The target was desulfoferrodoxin.

Target sequence: MIRCNQLYICEHCGNIVEIVQAGGPKVRCCGQAMTLLEENTRDAAQEKHVPVVVEEDGGIRVTVGEVAHPMTDEHWIPWIEVIQGPTILRKHLLPGETPEAFFAGIKGPVVARAYCNLHGHWTRG

Starting nanobody, numbered sequentially along the chain: QVQLVESGGGLVQAGGSLRLSCAASGFTVSIYTMGWYRQAPGKQRELVAAIGIFGSIMYADFVEGRFTISRGNAKNTVYLQMNSLSVEDTAVYYCATKFFRFVGPPKEYWGQGTQVTVSS

Structure prediction before any mutation:
Amino acid sequence: MIRCNQLYICEHCGNIVEIVQAGGPKVRCCGQAMTLLEENTRDAAQEKHVPVVVEEDGGIRVTVGEVAHPMTDEHWIPWIEVIQGPTILRKHLLPGETPEAFFAGIKGPVVARAYCNLHGHWTRG
Amino acid sequence: QVQLVESGGGLVQAGGSLRLSCAASGFTVSIYTMGWYRQAPGKQRELVAAIGIFGSIMYADFVEGRFTISRGNAKNTVYLQMNSLSVEDTAVYYCATKFFRFVGPPKEYWGQGTQVTVSS
């Protein structure tokens, strides 16, 4: 069942979509159903992939992960998100940047999510 | 260095079976989409089957349920089990993958190919 905030990938073309409104049973690309990016399901180093959330003055900082993830042209973290109630915030990252994001004005518990282009979708919260 | 080495081709009678192997080095097959392609003389190279990193599998229409792609992560190898072969399946079979990059087109890696010949 499709749910709001789920991410789906086409493994043939690389398109990734986020469900903003769940209206149907399937999302299709390249002639087939897209694959749900389930969080924390890949067998890879958790210390480099599970987001770490730190409260700071004026907001929160999310770092991926406890040990910094590579940020190369072929292996990087394309974005970091936080979800709090009805609000989702996303920062896109480029190769060469530190794998982190600061979200101003956010206090209290969040769900943090990060995507690794090789090792999939990872969450804390 | 990324390398792909196909094996398992050969001569087989129509109705027979072959299992192709694609041994990979320089990368891990479980974190890239892997594909089998074929090219018959005078024809364009065409996709036969692909297996994605999250478990998706695609087959070309002409496979008609006769072939199965799989991944052996312990051996870093991708397989194509081909059953019920016909003369139309005669071709060189290639293993390939694409490394998507932030800048520029995907970097493509291809094996040398393995000949499959189906006799009537």

All structures and binding outcomes here are computational predictions, and none has been measured.

## Round 1: Y32I

The Y32I variant's predicted binding underperformed that of the starting design, which was the first baseline. The replacement exchanged an aromatic ring in the binder's CDR1 for a smaller, branched aliphatic side chain. Neither design could be placed reliably on the target, so no contact explained the decline. Y32 stayed.

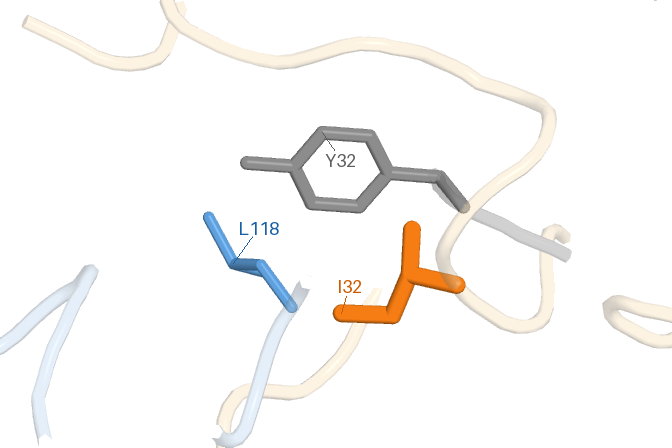
Y32I is shown near target L118, with the old side chain in gray, the new one in orange and the target residue in blue. In every panel, a dashed line is a polar contact in that particular model; the text follows the consensus of the predictions, so the two can differ.

## Round 2: R101H

Next to the baseline, the R101H variant was predicted to bind worse. In CDR3, a long, positively charged side chain gave way to a shorter, mostly neutral ring. Charge or reach may have mattered, but neither design had a trustworthy pose to support that inference. R101 was kept.

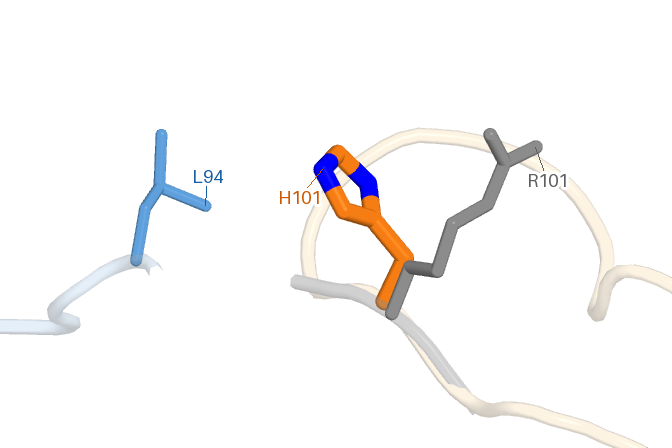
R101H is shown near target L94, with the old binder laid onto the new pose.

## Round 3: F54H

The sequence containing F54H was computed to bind the target more loosely. Histidine preserved a ring at this CDR2 position but made it smaller and more polar, so the decline hinted at a need for hydrophobic surface. With the binding geometry still uncertain, no target partner could be assigned. The baseline was unchanged.

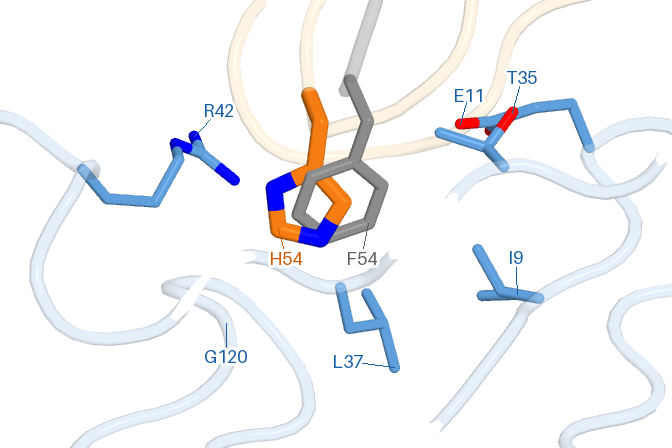
F54H is shown among target I9, E11, T35, L37, R42 and G120.

## Round 4: Y32F+R101H

In predicted binding, Y32F+R101H fell short of the baseline. It removed a hydroxyl from CDR1 and repeated the histidine replacement in CDR3, again without a dependable pose. Because R101H had been unfavorable alone, the result said little about the hydroxyl. Both replacements were dropped.

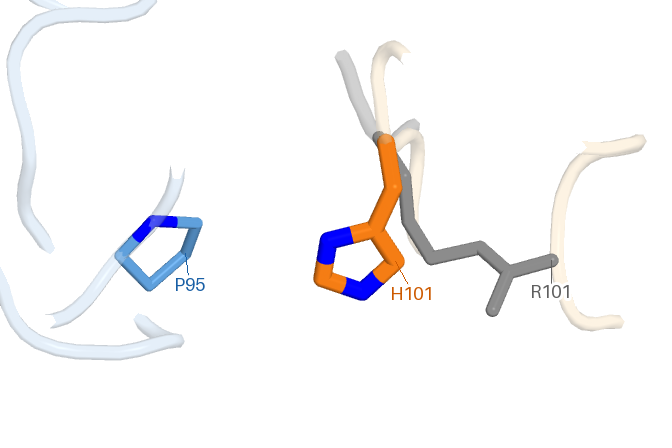
R101H is shown near target P95, with the old binder superimposed on the new pose.

## Round 5: I53N+F54Y

Compared with the baseline, I53N+F54Y was predicted to bind far better. These neighboring CDR2 replacements gave the first well-defined pose. Both residues hydrogen-bonded through their backbones to target E11. Binder Y54 also lay against target I9, E11, T35, L37 and R42, and formed a hydrogen bond with that arginine.

An aromatic ring beside a small polar amide plausibly suited this patch, where hydrophobic and charged residues sat together. The round could not divide the credit between the replacements, and both entered the new baseline.

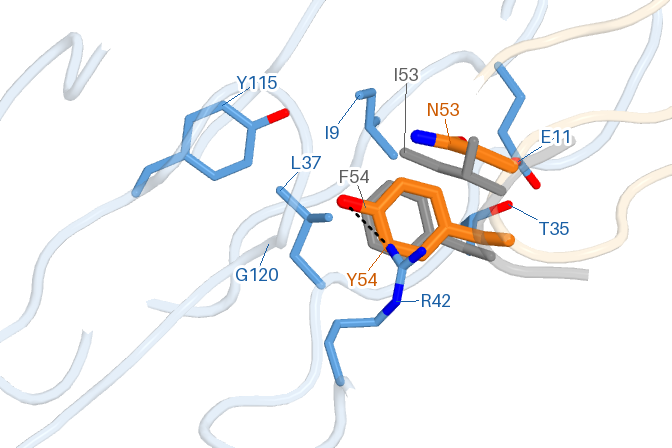
I53N+F54Y is shown with target I9, E11, T35, L37, R42, Y115 and G120.

## Round 6: N53Q+R101Y

The sequence containing N53Q+R101Y was modelled as binding far more loosely. In the baseline, the backbone of binder N53 bonded to target E11, while binder R101 rested against target E74. Lengthening the CDR2 amide and removing the CDR3 charge left no reliable pose. Losing a positive residue beside an acidic one was a plausible cause, though glutamine could also have contributed. Neither was retained.

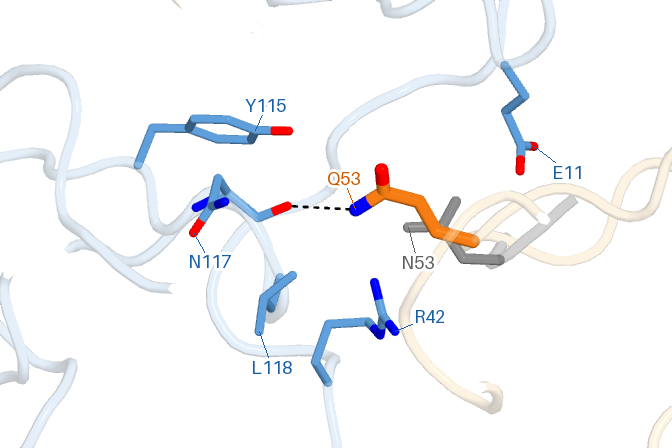
N53Q is shown with target E11, R42, Y115, N117 and L118.

## Round 7: T33W

The T33W variant's predicted binding outperformed the baseline's. Threonine at this CDR1 position had hydrogen-bonded to the backbone of target E11, whereas tryptophan packed against target H12. Elsewhere, binder M58 gained contact with target C30, and binder K98 bonded to the backbone of target H12. The broad indole surface and these added contacts apparently outweighed the lost bond. T33W was carried forward.

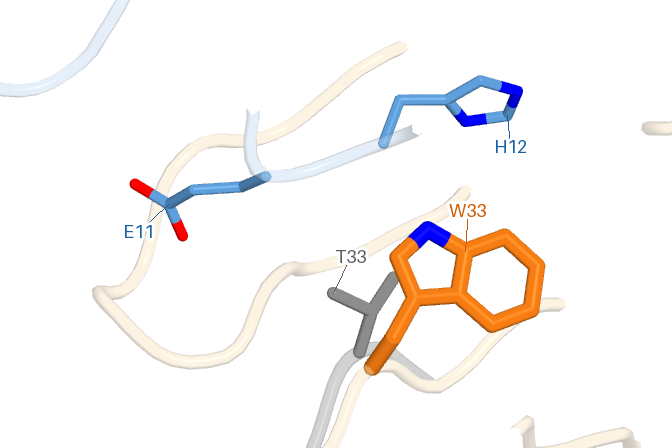
T33W is shown beside target E11 and H12.

## Round 8: S56T

Next to the baseline, S56T was predicted to bind far worse. Serine in CDR2 had nestled against target E11 and bonded to it through both backbone and side chain. Threonine kept all of this and added a hydrogen bond to target T35. However, binder W33 lost its packing with target H12, as did binder M58 with target C30.

The extra methyl group may have disturbed a close fit, at a cost that the new bond could not repay. S56 remained.

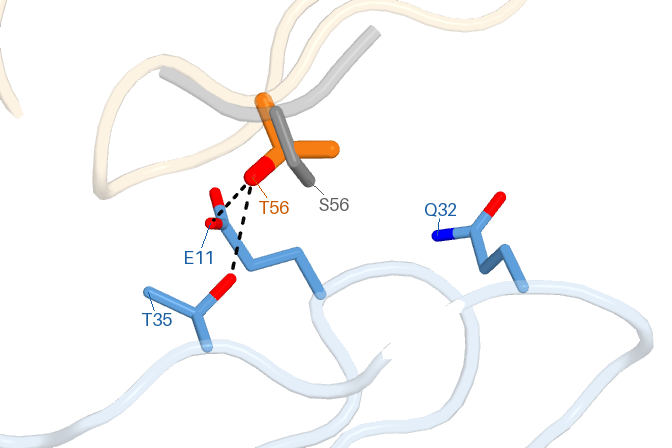
S56T is shown with target E11, Q32 and T35.

## Round 9: V103A

The sequence containing V103A was computed to bind the target more tightly. Valine in CDR3 had only grazed target D73, but alanine hydrogen-bonded to it through the binder's backbone. Binder R101 also gained packing against that aspartate, although binder I31 lost its packing with target H119. Trimming a branched side chain probably let the loop settle closer to the acidic patch. V103A joined the baseline.

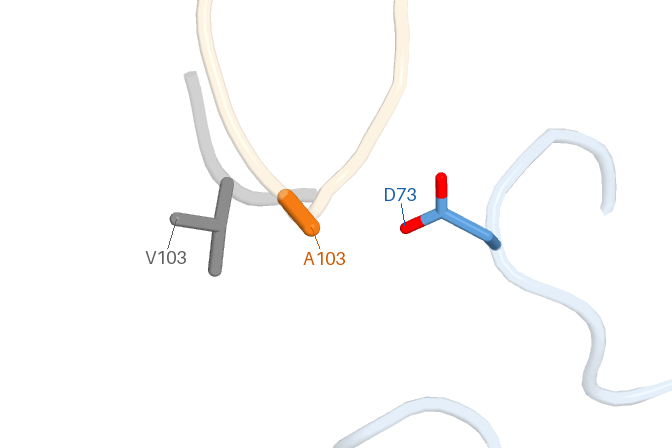
V103A is shown beside target D73.

## Round 10: Y54L

The Y54L variant's modelled binding underperformed the baseline's. Leucine preserved the backbone bond from CDR2 to target E11 and still touched target E11, T35 and R42. It no longer reached target I9 and L37, and binder M58 lost its packing with target C30. Hydrophobicity alone seemed insufficient, since spanning this patch appeared to take a longer, flatter side chain. Leucine was not adopted.

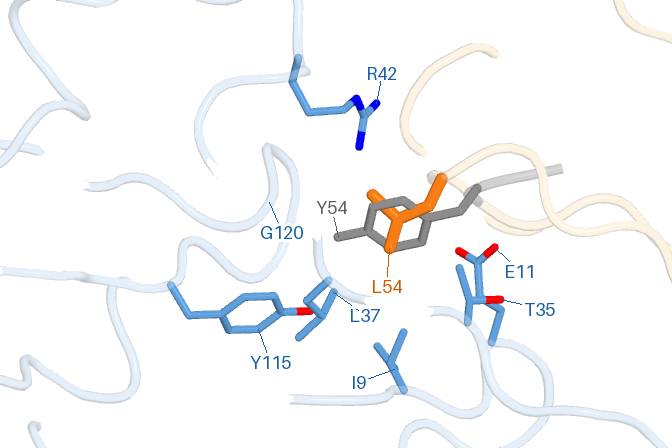
Y54L is shown among target I9, E11, T35, L37, R42, Y115 and G120.

## Round 11: Y32M+I57V

Relative to the baseline, Y32M+I57V was expected to bind worse. In CDR1, Y32 had packed against target L118, which methionine merely brushed. In CDR2, isoleucine and valine alike made only marginal contact with target Q32. Binder W33, M58 and R101 each lost some packing too. The missing ring was the likelier cause, consistent with Y32I, but the pair did not isolate it. Both replacements were discarded.

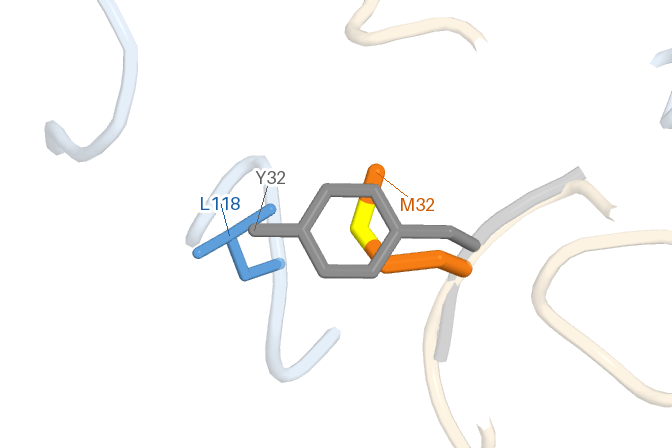
Y32M is shown beside target L118.

## Round 12: F100M+R101S

The sequence containing F100M+R101S was predicted to bind more loosely. In CDR3, F100 had covered target C13 and G14, and R101 had lain against target D73 and E74. Methionine only skimmed target C13, D73 and E74, and serine scarcely reached target D73 and W76. The backbone bond from binder A103 to target D73 also disappeared. An aromatic face and a long cationic side chain went together, so either could have mattered. The baseline stood.

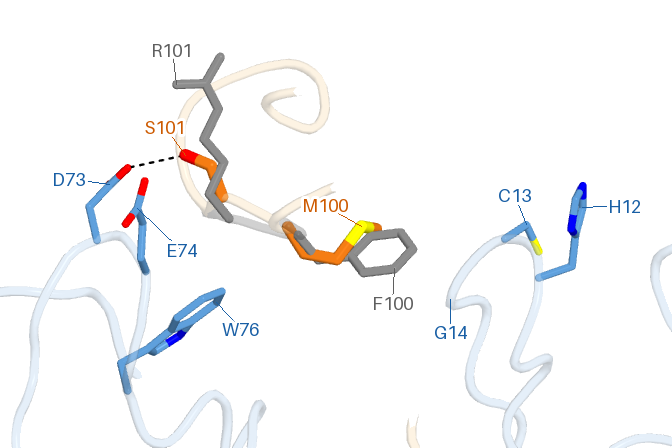
F100M+R101S is shown with target H12, C13, G14, D73, E74 and W76.

## Round 13: G52N

The G52N variant's computed binding fell far below the baseline's. Glycine in CDR2 had hardly contacted target E11, while asparagine packed against it and formed a hydrogen bond. Yet binder N53 lost its backbone bond to that glutamate, and binder W33 and Y54 lost packing with target H12 and I9, respectively. The absence of a side chain had probably left room for the surrounding residues to fit. G52 was kept.

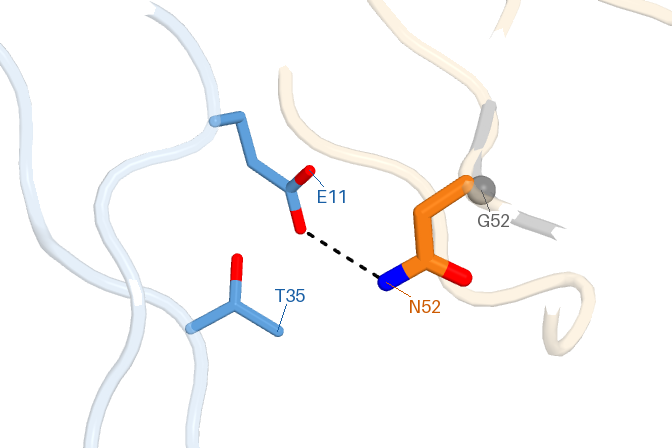
G52N is shown with target E11 and T35, with the old binder laid onto the new pose.

## Round 14: M58T+A103K

Next to the baseline, M58T+A103K was predicted to bind about equally well. In CDR2, methionine's packing against target H12, C30 and Q32 gave way to a threonine hydrogen bond with target Q32. In CDR3, lysine lost alanine's backbone bond to target D73 and found no stable partner.

Among other shifts, binder I31 gained packing with target L118 and H119, while binder W33 and R101 lost theirs with target H12 and E74, respectively. Gains and losses seemed to balance, and the pair was not carried forward.

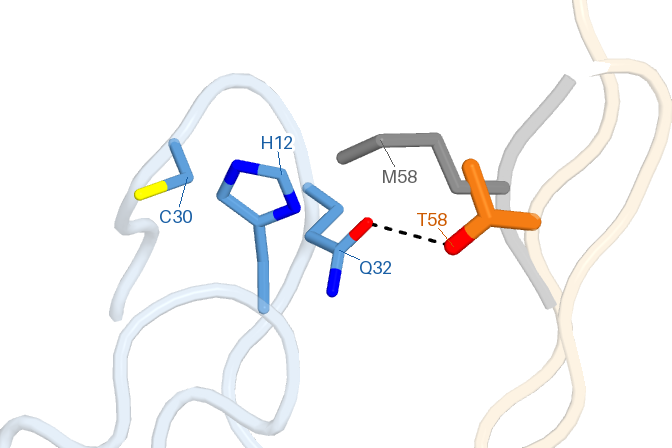
M58T is shown with target H12, C30 and Q32.

## Round 15: R101S

The sequence containing R101S was modelled as binding far more loosely. Arginine had contacted target D73 and E74, and with serine the binder could no longer be placed confidently. Together with the histidine and tyrosine variants, this suggested that the acidic patch favored a long, positive side chain here. The contacts did not explain why the penalty had been milder alongside F100M. R101 stayed.

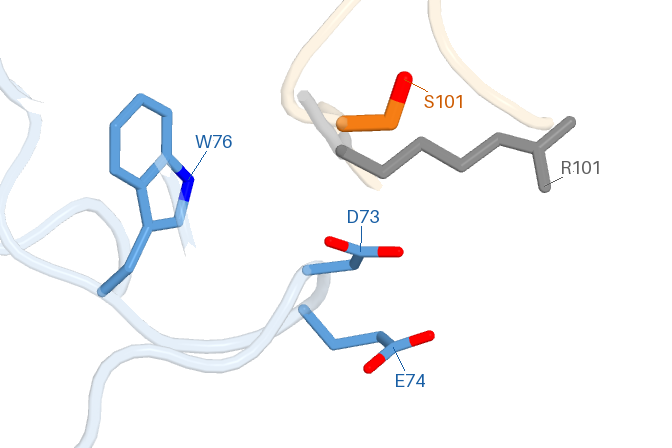
R101S is shown with target D73, E74 and W76.

## Round 16: Y54G+F99V

In predicted binding, Y54G+F99V greatly underperformed the baseline. Glycine gave up the tyrosine's broad CDR2 contact and only grazed target E38 and T41. In CDR3, F99 had lightly touched target E74, whereas valine packed against target L118.

The pose shifted, and although binder R101 gained a salt bridge with target E74, binder G55 and S56 lost their backbone bonds to target E11. Removing the ring at position 54 probably unseated CDR2, though F99V was not tested separately. Neither was kept.

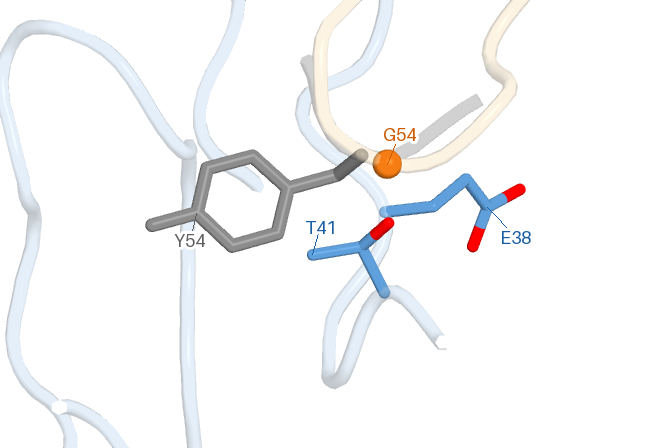
Y54G is shown near target E38 and T41, with the old binder superimposed on the new pose.

## Round 17: W33S+M58Q

Compared with the baseline, W33S+M58Q was computed to bind worse. Binder W33 had both packed against target H12 and hydrogen-bonded to it. Serine instead bonded to the backbone of target E11, as the original threonine had. Binder Q58 made only glancing contact with target H12, C30 and Q32, where methionine had packed. Reduced burial around the histidine was a reasonable explanation, with either replacement potentially responsible. The baseline was unchanged.

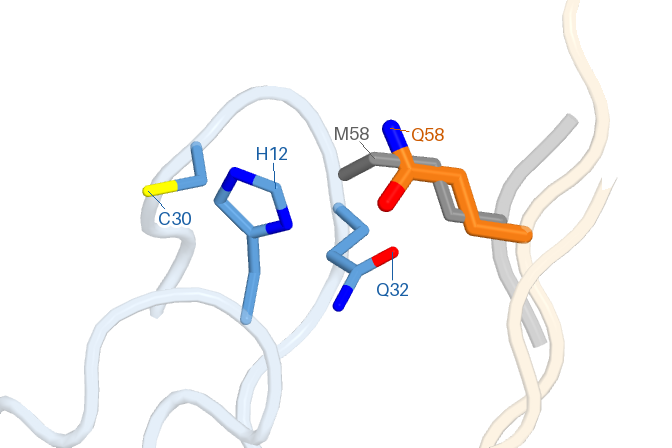
M58Q is shown with target H12, C30 and Q32.

## Round 18: Y54F

The sequence containing Y54F was predicted to bind the target more tightly. Phenylalanine kept the backbone bond to target E11 and the packing with target I9, E11, L37 and R42, while trading target T35 for Y115 and G120. Binder N53 now bonded to target R42 through its side chain instead of its backbone, and also to the backbone of target L118. Binder I31 gained contact with that leucine, though binder W33 and M58 lost packing with target H12.

Without the hydroxyl, the ring may have fitted the patch more snugly. Y54F was adopted, restoring the starting residue and suggesting that I53N had driven the gain in round 5.

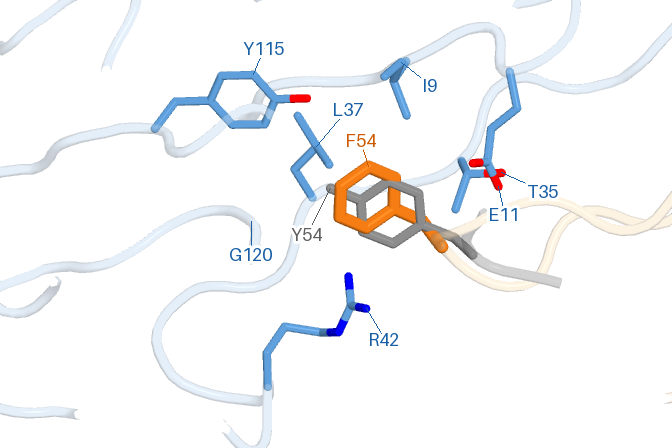
Y54F is shown among target I9, E11, T35, L37, R42, Y115 and G120.

## What the predictions favored

The best design was the starting nanobody with T33W+I53N+V103A. It had a confidently modelled interface and was predicted to bind far better than the start.

Final sequence: QVQLVESGGGLVQAGGSLRLSCAASGFTVSIYWMGWYRQAPGKQRELVAAIGNFGSIMYADFVEGRFTISRGNAKNTVYLQMNSLSVEDTAVYYCATKFFRFAGPPKEYWGQGTQVTVSS

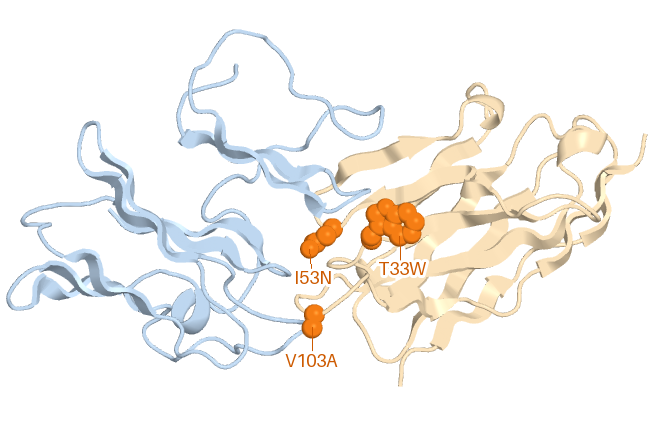
The whole final complex is shown with the target in pale blue, the binder in pale orange and the side chains that differ from the start as orange spheres.

The predictions favored a CDR2 that held target E11 through the backbone of binder residues 53 to 56. This went with glycine at 52, a hydrogen-bonding asparagine at 53 and a small serine at 56. Position 54 did best with a large, nonpolar aromatic ring reaching target I9 and L37.

In CDR1, they favored aromatic bulk, with Y32 against target L118 and W33 beside target E11 or H12, while binder I31 covered target L118 and H119. In CDR3, they favored a long, positive R101 against target D73 and E74, and alanine over valine at 103. Binder F100 lay on target C13 and G14, and binder F102 on target W76, L94 and P95. Binder K98 bonded to the backbone of target H12, and binder K107 formed a salt bridge with target E74. None of these phenylalanines or lysines was tested alone.

The predictions disfavored added bulk at binder positions 52 and 56, smaller side chains at 54, and loss of the ring at 32 or the arginine at 101. A new hydrogen bond was a poor trade when it appeared to unsettle the close fit around target E11.